Mutations in a minibinder designed against a Rhizobiaceae serine hydrolase

The target was a serine hydrolase from Rhizobiaceae.

Target sequence: MPAGRVTDRFDALSRELANGRSTACIVLRHHTPVFAWGDAGRPSSVASVRKSLIGALYGIHVAEGRIDPDATLAGIGLDDRLGLTALEKTATIRDLLSARSGVYHPSVHDTQRGRPARGAHPPGTHWFYNNWDFNALGAIFNRLTGADLFEAFAERIAGPLGMQDFHTGDCRYQHGPESLHPVYKMRLSARDLARFGQLYLNGGAWLGRRILDRDWIAESTRSHSPLGGGRGYGYLWWTAEPHAPGDALSVDTAIYYASGYGGQYIVVVPDLDAVVVHRAANVDNGIDHAAMGRLLSLAIKALREEDR

Starting binder sequence: MITFYKAGDSSAIQLSDTEFIVFWKGSYFEIRAEEGKTAKEVLKNFLRSEYEDELSESELDDMAEEFIRGA

Predicted structure:
């Protein structure tokens, strides 16, 4: 049985996937699979890709008026184990979505690398990829909506998109002594992640139905925090202009992407009307941005050849 | 009915047919399982995830069964 598409334009991509630690790859063009490799239906940990998934839940609930992105932590009544300062409590949900909260409280699953001292930057003034922000967004969602994050994802996103491999029982909250706000861990298959990327590429529409507002997607996937040289961060999405410098995932066209430890990616390529999903073994260091950039360039080359 | 499970230094509490808390390696985890899953199935899924899919089904069965026997 062939492992992927039989056409020779994807052969180079197939060889590179087989040469490394990749477990699945899917390329969608015009909402249609044009390449599939590996075990596309097997759920596995998505690592930090989960952050982009909850970004969509936020967009849905903002549009419904259940979440105000300009609400402050003080207004929500959110605190944490060490006590948040009055300054920290001026952070808004929008600040957390863009990783600019200025709240450098310890987090569950704390990496510690490069985190500023508490109080070093007022909310809204400094970008830092801060697990506290991301964990707090899960807790805030549950508090403000009265729902469970995973059940809301199942109802509002996975169900409507037909995510056949998604099960809430594969998800879990991890608690720890560092913070009151747990990590929300999720497992999804490559084909279900491809559906999620396609939702964003479609501007929030799915089979004629509005799932997510077009304006939320536009705001989420543009840079609110320029990181130098055409790199950026939106609301829980990375952005890269064409030919962005060295340590970003970048190719010869603009992209936005979700990225997770070990080589988990959803890459949206708007100019080509394409989504590329990559999965890798979540042990060892998997693949890095340079390797993913090479895979993505091979996929883009194949897509451009199809245009003829 | 609440059911308790123990495996060495780890433990789990089943609060309902679908609600589990697992104490493991200094953390605790909340899981909301699908209807109709057995405790063994839920614990296997948890272990599969925590070992990053590196364990065989036989290894997962043995580890989950240790919890069940400790009930």
């Amino acid at each position: 049985m062939p492992a992927g598409r039989v056409t020779d334009r994807f052969d180079a991509l197939s060889r590179e996937l087989a040469n490394g630690r990749s477990t699945a790859c899917i390329v969608l063009r015009h909402h249609t699979p044009v390449f599939a490799w590996g075990d596309a239906g097997r759920p596995s940990s998505v690592a930090s890709v989960r952050k982009s998934l909850i970004g969509a839940l936020y967009g849905i609930h903002v549009a419904e008026g259940r979440i105000d992105p300009d609400a402050t932590l003080a207004g929500i009544g959110l605190d944490d184990r060490l006590g948040l300062t009055a300054l920290e409590k001026t952070a808004t949900i929008r600040d957390l979505l863009s990783a600019r909260s200025g709240v450098y409280h310890p987090s569950v699953h704390d990496t510690q690398r490069g985190r500023p001292a508490r109080g070093a930057h007022p909310p809204g003034t400094h970008w830092f990829y801060n697990n506290w922000d991301f964990n707090a967004l899960g807790a805030i969602f549950n508090r403000l909506t009265g729902a469970d994050l995973f059940e809301a994802f199942a109802e509002r996103i996975a169900g409507p998109l037909g995510m056949q491999d998604f099960h809430t029982g594969d998800c879990r909250y991890q608690h720890g002594p560092e913070s009151l706000h747990p990590v929300y861990k999720m497992r999804l298959s490559a084909r279900d992640l491809a559906r999620f990327g396609q939702l964003y590429l479609n501007g929030g529409a799915w089979l004629g139905r509005r799932i997510l507002d077009r304006d939320w997607i536009a705001e989420s996937t543009r840079s609110h925090s320029p990181l130098g040289g055409g790199r950026g961060y939106g609301y829980l999405w990375w952005t890269a202009e064409p030919h962005a410098p060295g340590d970003a995932l970048s190719v010869d066209t603009a992209i936005y992407y979700a990225s997770g430890y070990g080589g988990q990616y959803i890459v949206v390529v708007p100019d080509l009307d394409a989504v590329v999903v990559h999965r890798a073994a979540n042990v060892d260091n998997g693949i890095d941005h340079a390797a993913m950039g090479r895979l993505l360039s091979l996929a883009i080359k194949a897509l451009r050849e199809e245009d003829r | 009915m609440i059911t308790f499970y123990k495996a060495g230094d780890s433990s789990a509490i089943q609060l309902s047919d679908t609600e589990f808390i697992v104490f493991w390696k200094g953390s605790y985890f909340e899981i909301r399982a699908e209807e109709g899953k057995t405790a063994k199935e839920v614990l296997k899924n948890f272990l599969r995830s925590e070992y990053e899919d590196e364990l065989s089904e036989s290894e997962l069965d043995d580890m989950a069964e240790e919890f069940i026997r400790g009930a």

All structures and effects on binding were computed, and none were measured.

Variant 1 introduced Phe29Met, Glu30Arg and Arg32Tyr into the starting binder, and predicted affinity decreased sharply. No reliable binding mode emerged. All three sites lay on the binder's fourth strand, where Phe29 had rested against target Arg172 and Gln174, Glu30 had paired its backbone with target Tyr173 and hydrogen-bonded to target His175, and Arg32 had formed a salt bridge with target Glu151. The starting binder remained the parent, the best design so far and the basis for further mutations.

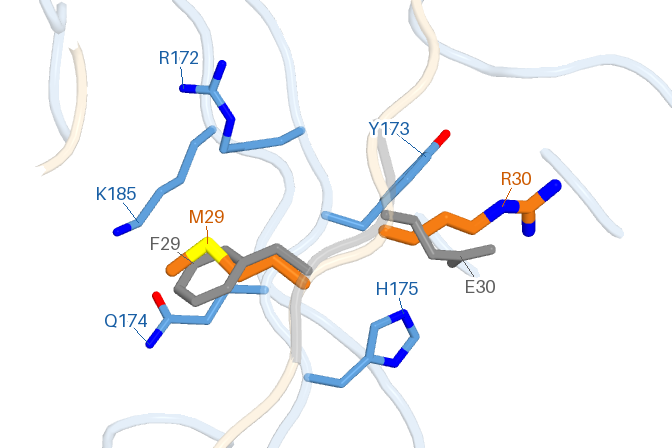
Glu30Arg and Phe29Met near target Arg172 to His175, with old side chains in gray, new ones in orange and target residues in blue. Dashes in these pictures mark polar contacts in a single prediction; some don't hold up in repeat predictions, and the text doesn't count them.

Phe29Ile, Arg32Ala and Glu54Ala, combined in variant 2, caused a large decrease in predicted affinity. The complex could not be modelled with confidence. The mutations removed the ring facing target Arg172, the charge facing target Glu151 and a loop side chain that had touched target Val283, and any of these losses could have contributed.

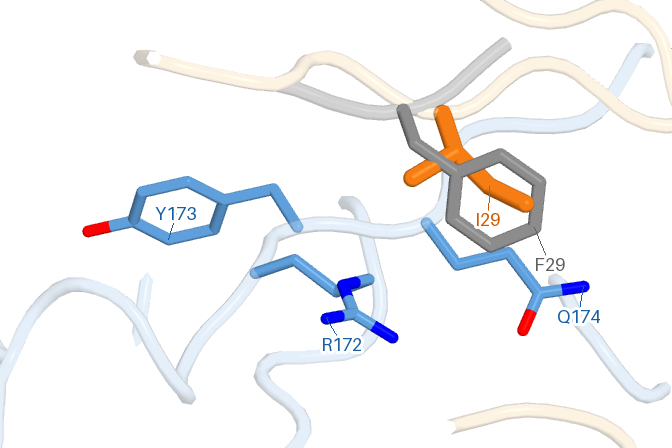
Phe29Ile beside target Arg172, Tyr173 and Gln174.

With Ala33Tyr and Phe46His in variant 3, predicted affinity fell steeply. Binder loop position 33 only grazed target Gly169 with either side chain. In the binder's first helix, His46 hydrogen-bonded to target Arg172, against which phenylalanine had packed. Binder Ile31 gained contact with that arginine, but Glu30 stopped packing against target His175 and Glu34 lost its contacts with target His167 and Thr168. The new hydrogen bond apparently did not compensate.

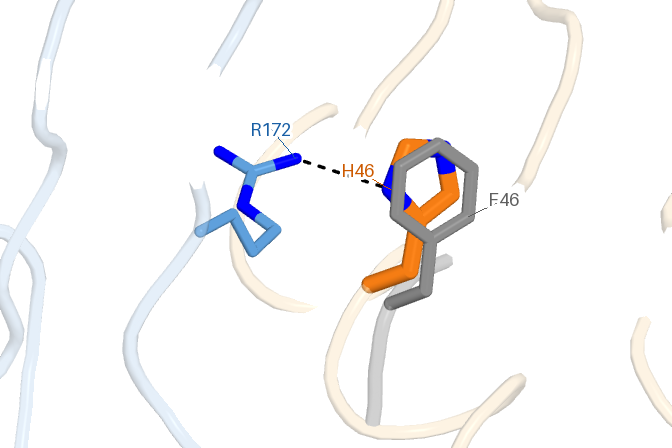
Phe46His beside target Arg172.

Variant 4 carried Glu34Ile and Phe46Val and showed a large drop in predicted affinity. Its placement on the target was uncertain. Isoleucine could not reproduce the hydrogen bonds from binder loop residue Glu34 to the backbone of target Thr168 and Gly169, and valine offered less surface than phenylalanine to target Arg172.

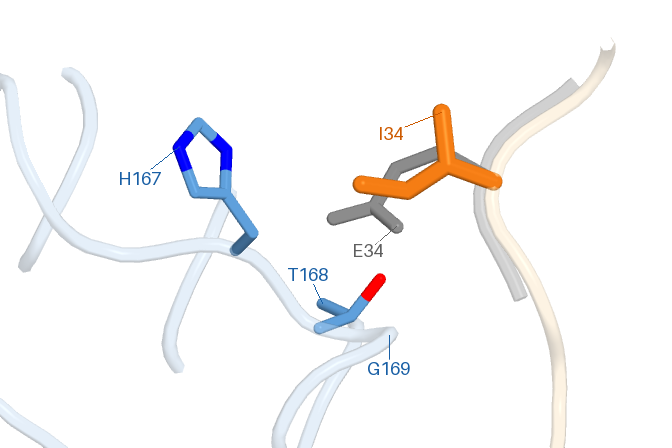
Glu34Ile beside target His167, Thr168 and Gly169.

In variant 5, Ser27Leu, Tyr28Ile and Glu30Arg decreased predicted affinity greatly. No dependable complex was obtained. In the parent, Ser27 had hydrogen-bonded to target Gln174, while Tyr28 and Glu30 had paired with the target strand and lain against its His175. Both variants containing Arg30 had now fared poorly, though neither tested it alone.

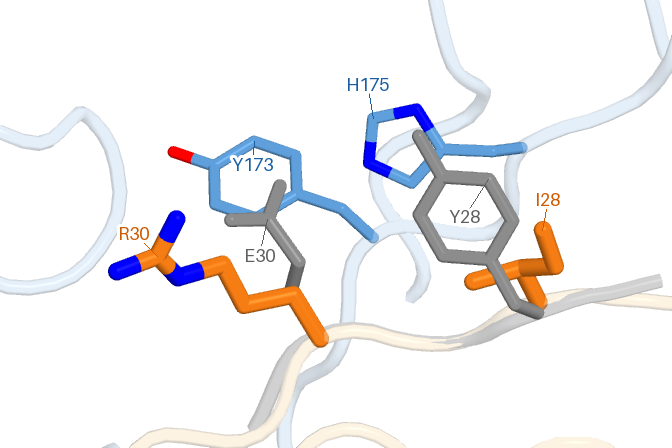
Glu30Arg and Tyr28Ile near target Tyr173 and His175, with the variant superimposed on the parent's pose.

Variant 6 combined Phe29Trp, Glu30Asp and Ser49Ala, and its predicted affinity was far below the parent's. Trp29 kept the contacts with target Arg172 and Gln174 and also reached target Lys185. Asp30 stayed paired with target Tyr173 but lost both packing and hydrogen bonding to target His175. On the binder helix, Ala49 still touched target Arg187 without serine's hydrogen bond, and binder Ser27 lost its bond to target Gln174. The weakened strand contacts may have outweighed the reach of the larger ring.

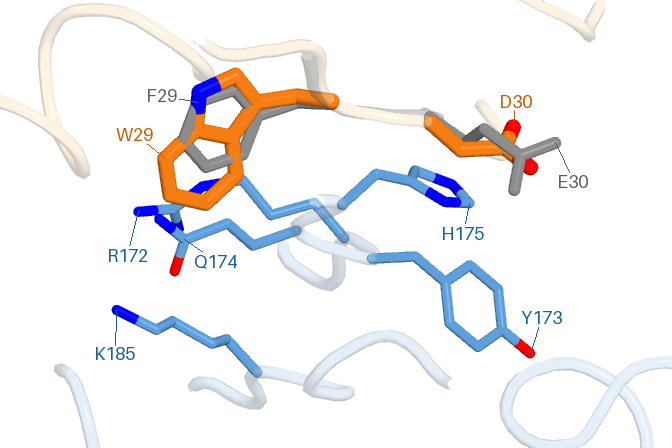
Glu30Asp and Phe29Trp near target Arg172 to His175 and Lys185.

Phe29Tyr, Ser49Ala and Glu54Gln together increased predicted affinity in variant 7. Tyr29 preserved the ring's packing against target Arg172 and Gln174 and added a hydrogen bond to Gln174. Ala49 again rested on target Arg187, and Gln54 made only marginal contact with target Val283. The tyrosine hydroxyl was a plausible source of the gain, although it was not tested separately. Because Ser49Ala was shared with variant 6, serine's hydrogen bond seemed dispensable. This variant became the parent.

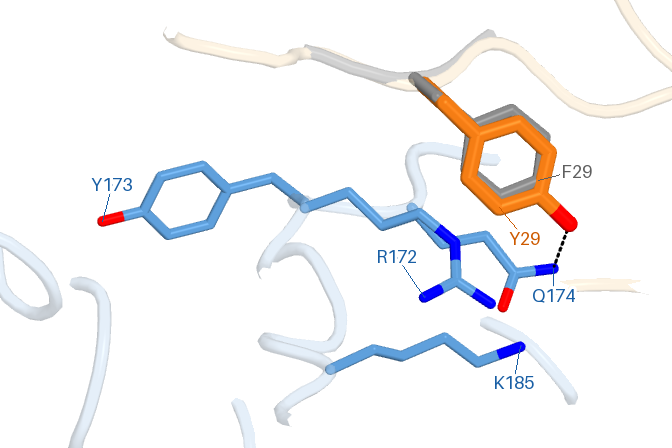
Phe29Tyr among target Arg172, Tyr173, Gln174 and Lys185.

Variant 8, with Ser27Leu, Tyr28His and Ala49Gln, had decreased predicted affinity. His28 retained the backbone pairing and packing with target His175, and Gln49 gained contact with target Arg172 and a hydrogen bond to the backbone of target Asp170. However, Leu27 only brushed the target, and neither it nor binder Tyr29 hydrogen-bonded to target Gln174. Leaving that amide without these partners may have cost more than the helix gained.

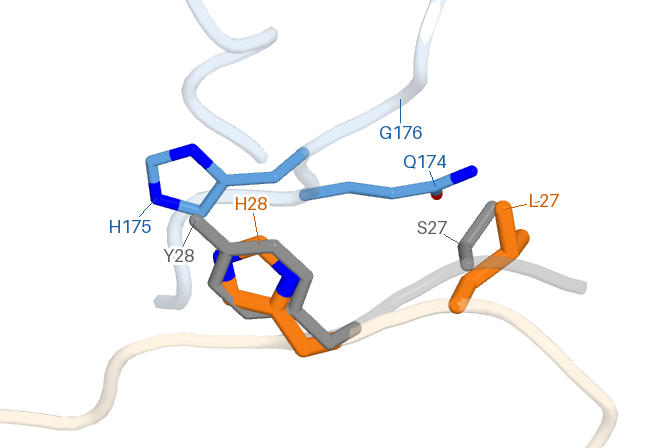
Tyr28His and Ser27Leu beside target Gln174, His175 and Gly176.

Ser27Asp, Arg48Gln and Glu50Ile were introduced in variant 9, and predicted affinity decreased substantially. No credible binding mode was found. Binder Arg48 had scarcely reached target Arg187, but Ser27 had bonded to target Gln174, and Glu50 on the helix had formed a salt bridge with target Arg172. Replacing that acid with a nonpolar residue was one likely liability.

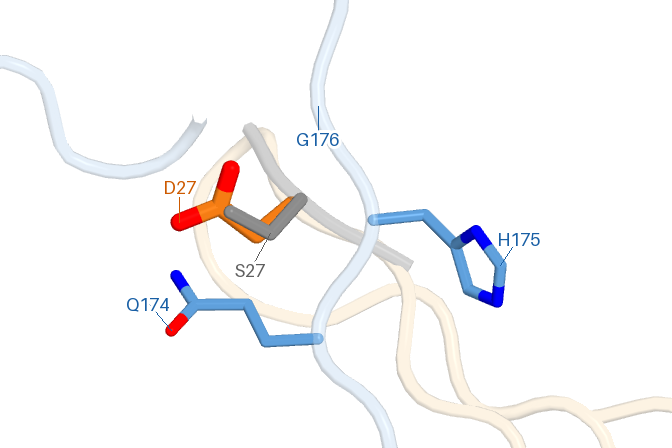
Ser27Asp near target Gln174, His175 and Gly176, with the variant overlaid on the parent's pose.

For variant 10, Tyr29Thr, Arg32His and Arg48Gln brought a steep decrease in predicted affinity. The binder could not be placed reliably. Both binder arginines made only slight contact with the target in this parent, which cast suspicion on Tyr29Thr, as threonine was probably too short to span target Arg172 and Gln174.

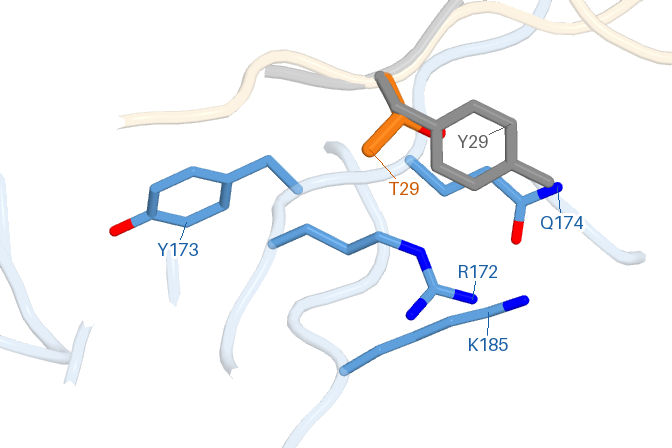
Tyr29Thr among target Arg172, Tyr173, Gln174 and Lys185.

Variant 11 paired Glu34Arg with Phe46Tyr, and predicted affinity again fell by a wide margin. Arg34 still lay against target His167 but lost the hydrogen bonds to the backbone of target Thr168 and Gly169, a site that may prefer a carboxylate acceptor. Tyr46 packed against target Arg172 as phenylalanine had. Elsewhere, binder Asp53 replaced Glu52 as the salt-bridge partner of target Arg187, and Glu52 bonded to target Asn282.

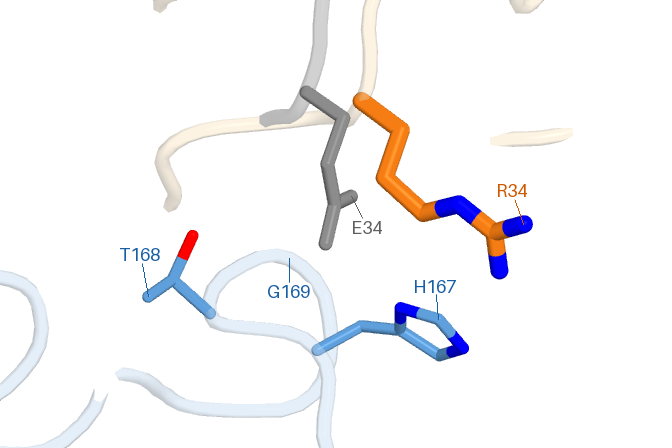
Glu34Arg beside target His167, Thr168 and Gly169.

Ala49Lys, Glu50Lys and Gln54Lys left variant 12 with greatly decreased predicted affinity. The modelling gave no trustworthy complex. Lysines now occupied the binder positions that had faced target Arg187 and Arg172, and the acidic partner of Arg172 was gone. Repulsion from this basic patch was a reasonable explanation.

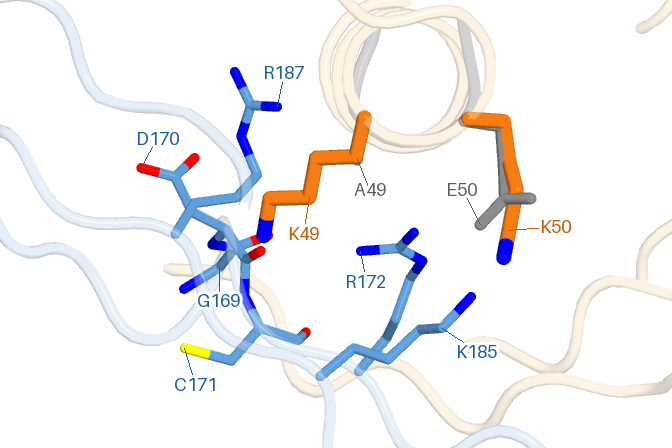
Ala49Lys and Glu50Lys near target Asp170, Arg172, Lys185 and Arg187, with the variant superimposed on the parent's pose.

Variant 13 contained Phe4Ile, Arg32Lys and Glu34Asp, and predicted affinity increased. Lys32 formed a salt bridge with target Glu151, which the parent's arginine had only approached. The shorter Asp34 gave up contact with target His167 and Thr168 but kept the hydrogen bond to the backbone of target Gly169. Position 4, on the binder's first strand, had no persistent target contact before or after. Binder Gln54 settled against target Val283, and Glu52 and Asp53 shifted partners as in variant 11, so that shift alone was unlikely to explain the gain. The restored salt bridge at position 32 may have helped, and all three mutations were carried forward.

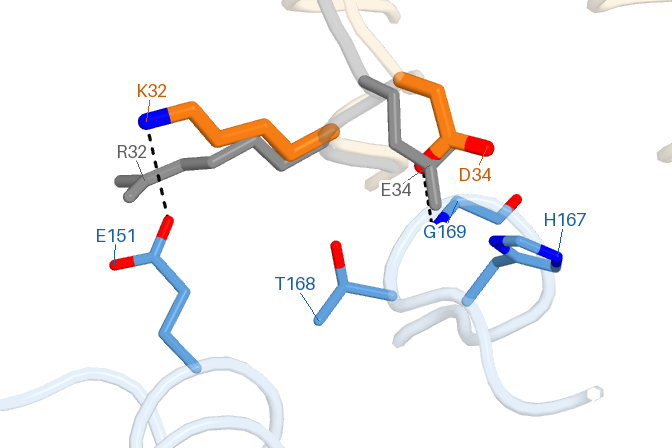
Glu34Asp and Arg32Lys near target Glu151, His167, Thr168 and Gly169.

Ser27Arg and Glu30Thr, in variant 14, produced an increase in predicted affinity. Arg27 gave up serine's hydrogen bond to target Gln174 but still lay against it and reached target Glu178 to form a salt bridge. Thr30 no longer packed against target Tyr173, yet kept the backbone pairing with it, along with the packing and hydrogen bond to target His175 that Asp30 had lost. Threonine's preference for β-strands may also have helped. Binder Glu52 took target Arg187 back from Asp53 and exchanged its hydrogen bond to target Asn282 for one to the backbone of target Ser45, while binder Glu50 lost a salt bridge to target Lys185. This variant became the parent.

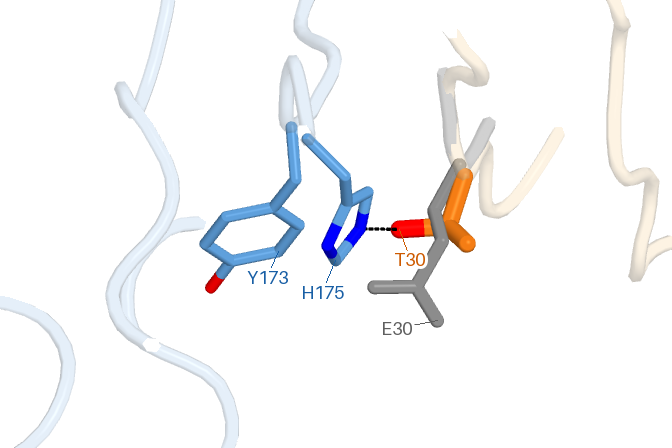
Glu30Thr beside target Tyr173 and His175.

In variant 15, Phe46Leu, Glu52Tyr and Asp53Phe lowered predicted affinity. Leu46 maintained contact with target Arg172. In the binder loop, Tyr52 packed against target Ser45 and Phe53 against target Arg42, Ser44 and Ala281, but the salt bridges from these positions to target Arg187 and Arg42 disappeared. Binder Arg48 also came close to the like-charged target Arg187. Aromatic packing seemed a poor substitute for acids on this basic surface, even with binder Glu50 regaining target Lys185.

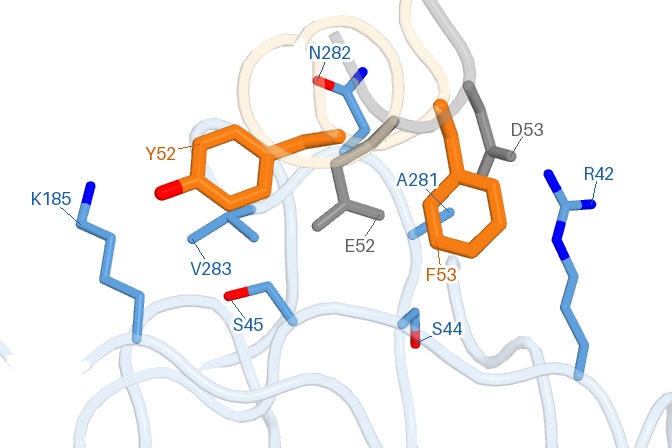
Glu52Tyr and Asp53Phe near target Arg42, Ser44, Ser45, Ala281 and Asn282.

Variant 16 carried Tyr28Gln, Tyr29Asn and Tyr51Leu, and predicted affinity decreased. Gln28 retained the contacts with target His175, Asn29 packed against and hydrogen-bonded to target Arg172 and Gln174, and binder helix position 51 stayed off the interface. These contacts did not explain the decrease. Possible contributors were the smaller surfaces of the amides, the loss of binder Thr30 packing against target His175, and the renewed approach of binder Arg48 to target Arg187.

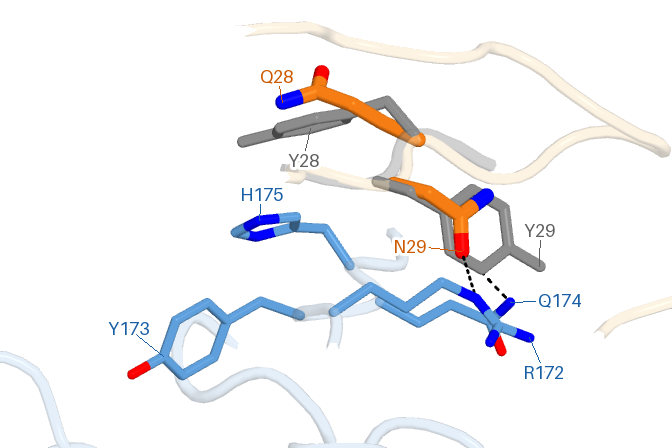
Tyr29Asn and Tyr28Gln along target Arg172 to His175.

Lys32Leu, Ala49Val and Tyr51Phe gave variant 17 a decrease in predicted affinity. Leu32 touched target Glu151 but could not form a salt bridge, and Phe51 made no lasting target contact. Val49 reached target Arg172 as well as Arg187, while binder Tyr29 and Phe46 both lost their packing against Arg172, suggesting that valine crowded them out. Binder Glu52 also lost its bond to target Ser45, although Asp53 regained target Arg187.

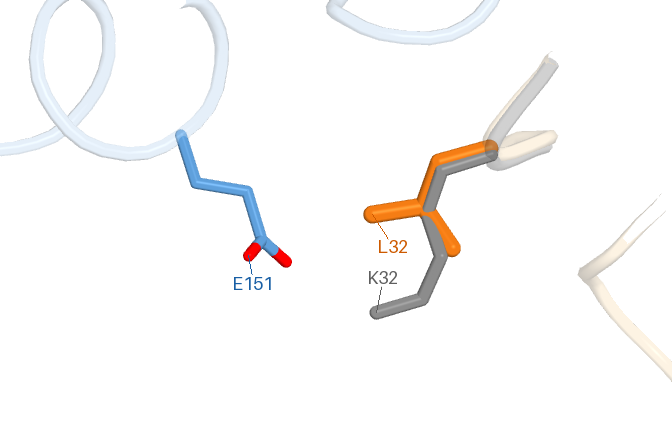
Lys32Leu beside target Glu151.

Variant 14 was the best design overall, with a confidently modelled interface and predicted affinity far above that of the starting binder. It carried Phe4Ile, Ser27Arg, Phe29Tyr, Glu30Thr, Arg32Lys, Glu34Asp, Ser49Ala and Glu54Gln.

Final binder sequence: MITIYKAGDSSAIQLSDTEFIVFWKGRYYTIKADEGKTAKEVLKNFLRAEYEDQLSESELDDMAEEFIRGA

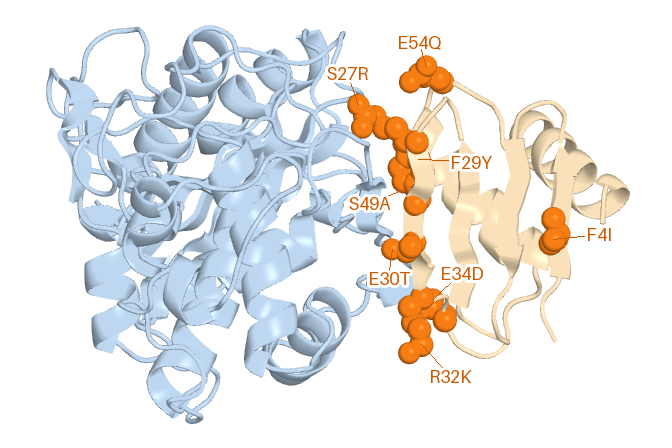
The final complex, with the target in pale blue, the binder in pale orange and side chains that differ from the start as orange spheres.

Because mutations were always tested in groups, the preferences at single positions remained inferences. The predictions favored a binder strand paired through positions 28 and 30 with target His175 and Tyr173. Along it they favored tyrosine at 28 against His175, tyrosine at 29 spanning target Arg172 and Gln174, and a residue at 30, such as threonine, that both packed against and hydrogen-bonded to His175. At the ends of this strand, basic side chains at 27 and 32 complemented target Glu178 and Glu151, and a short acid at 34 bonded to the backbone of target Gly169.

On the binder helix and the following loop, the predictions favored Phe46 against target Arg172, a small residue at 49 against target Arg187, and acids at 50, 52 and 53 facing target Arg172, Arg187 and Arg42. Binder Asn45, which was never varied, bonded to target Gly169 and Asp170. The models disfavored variants that removed the ring at 29 or replaced Phe46, enlarged residue 49, put arginine at 30 or 34, or exchanged the acids facing the target's arginines for nonpolar, aromatic or basic side chains.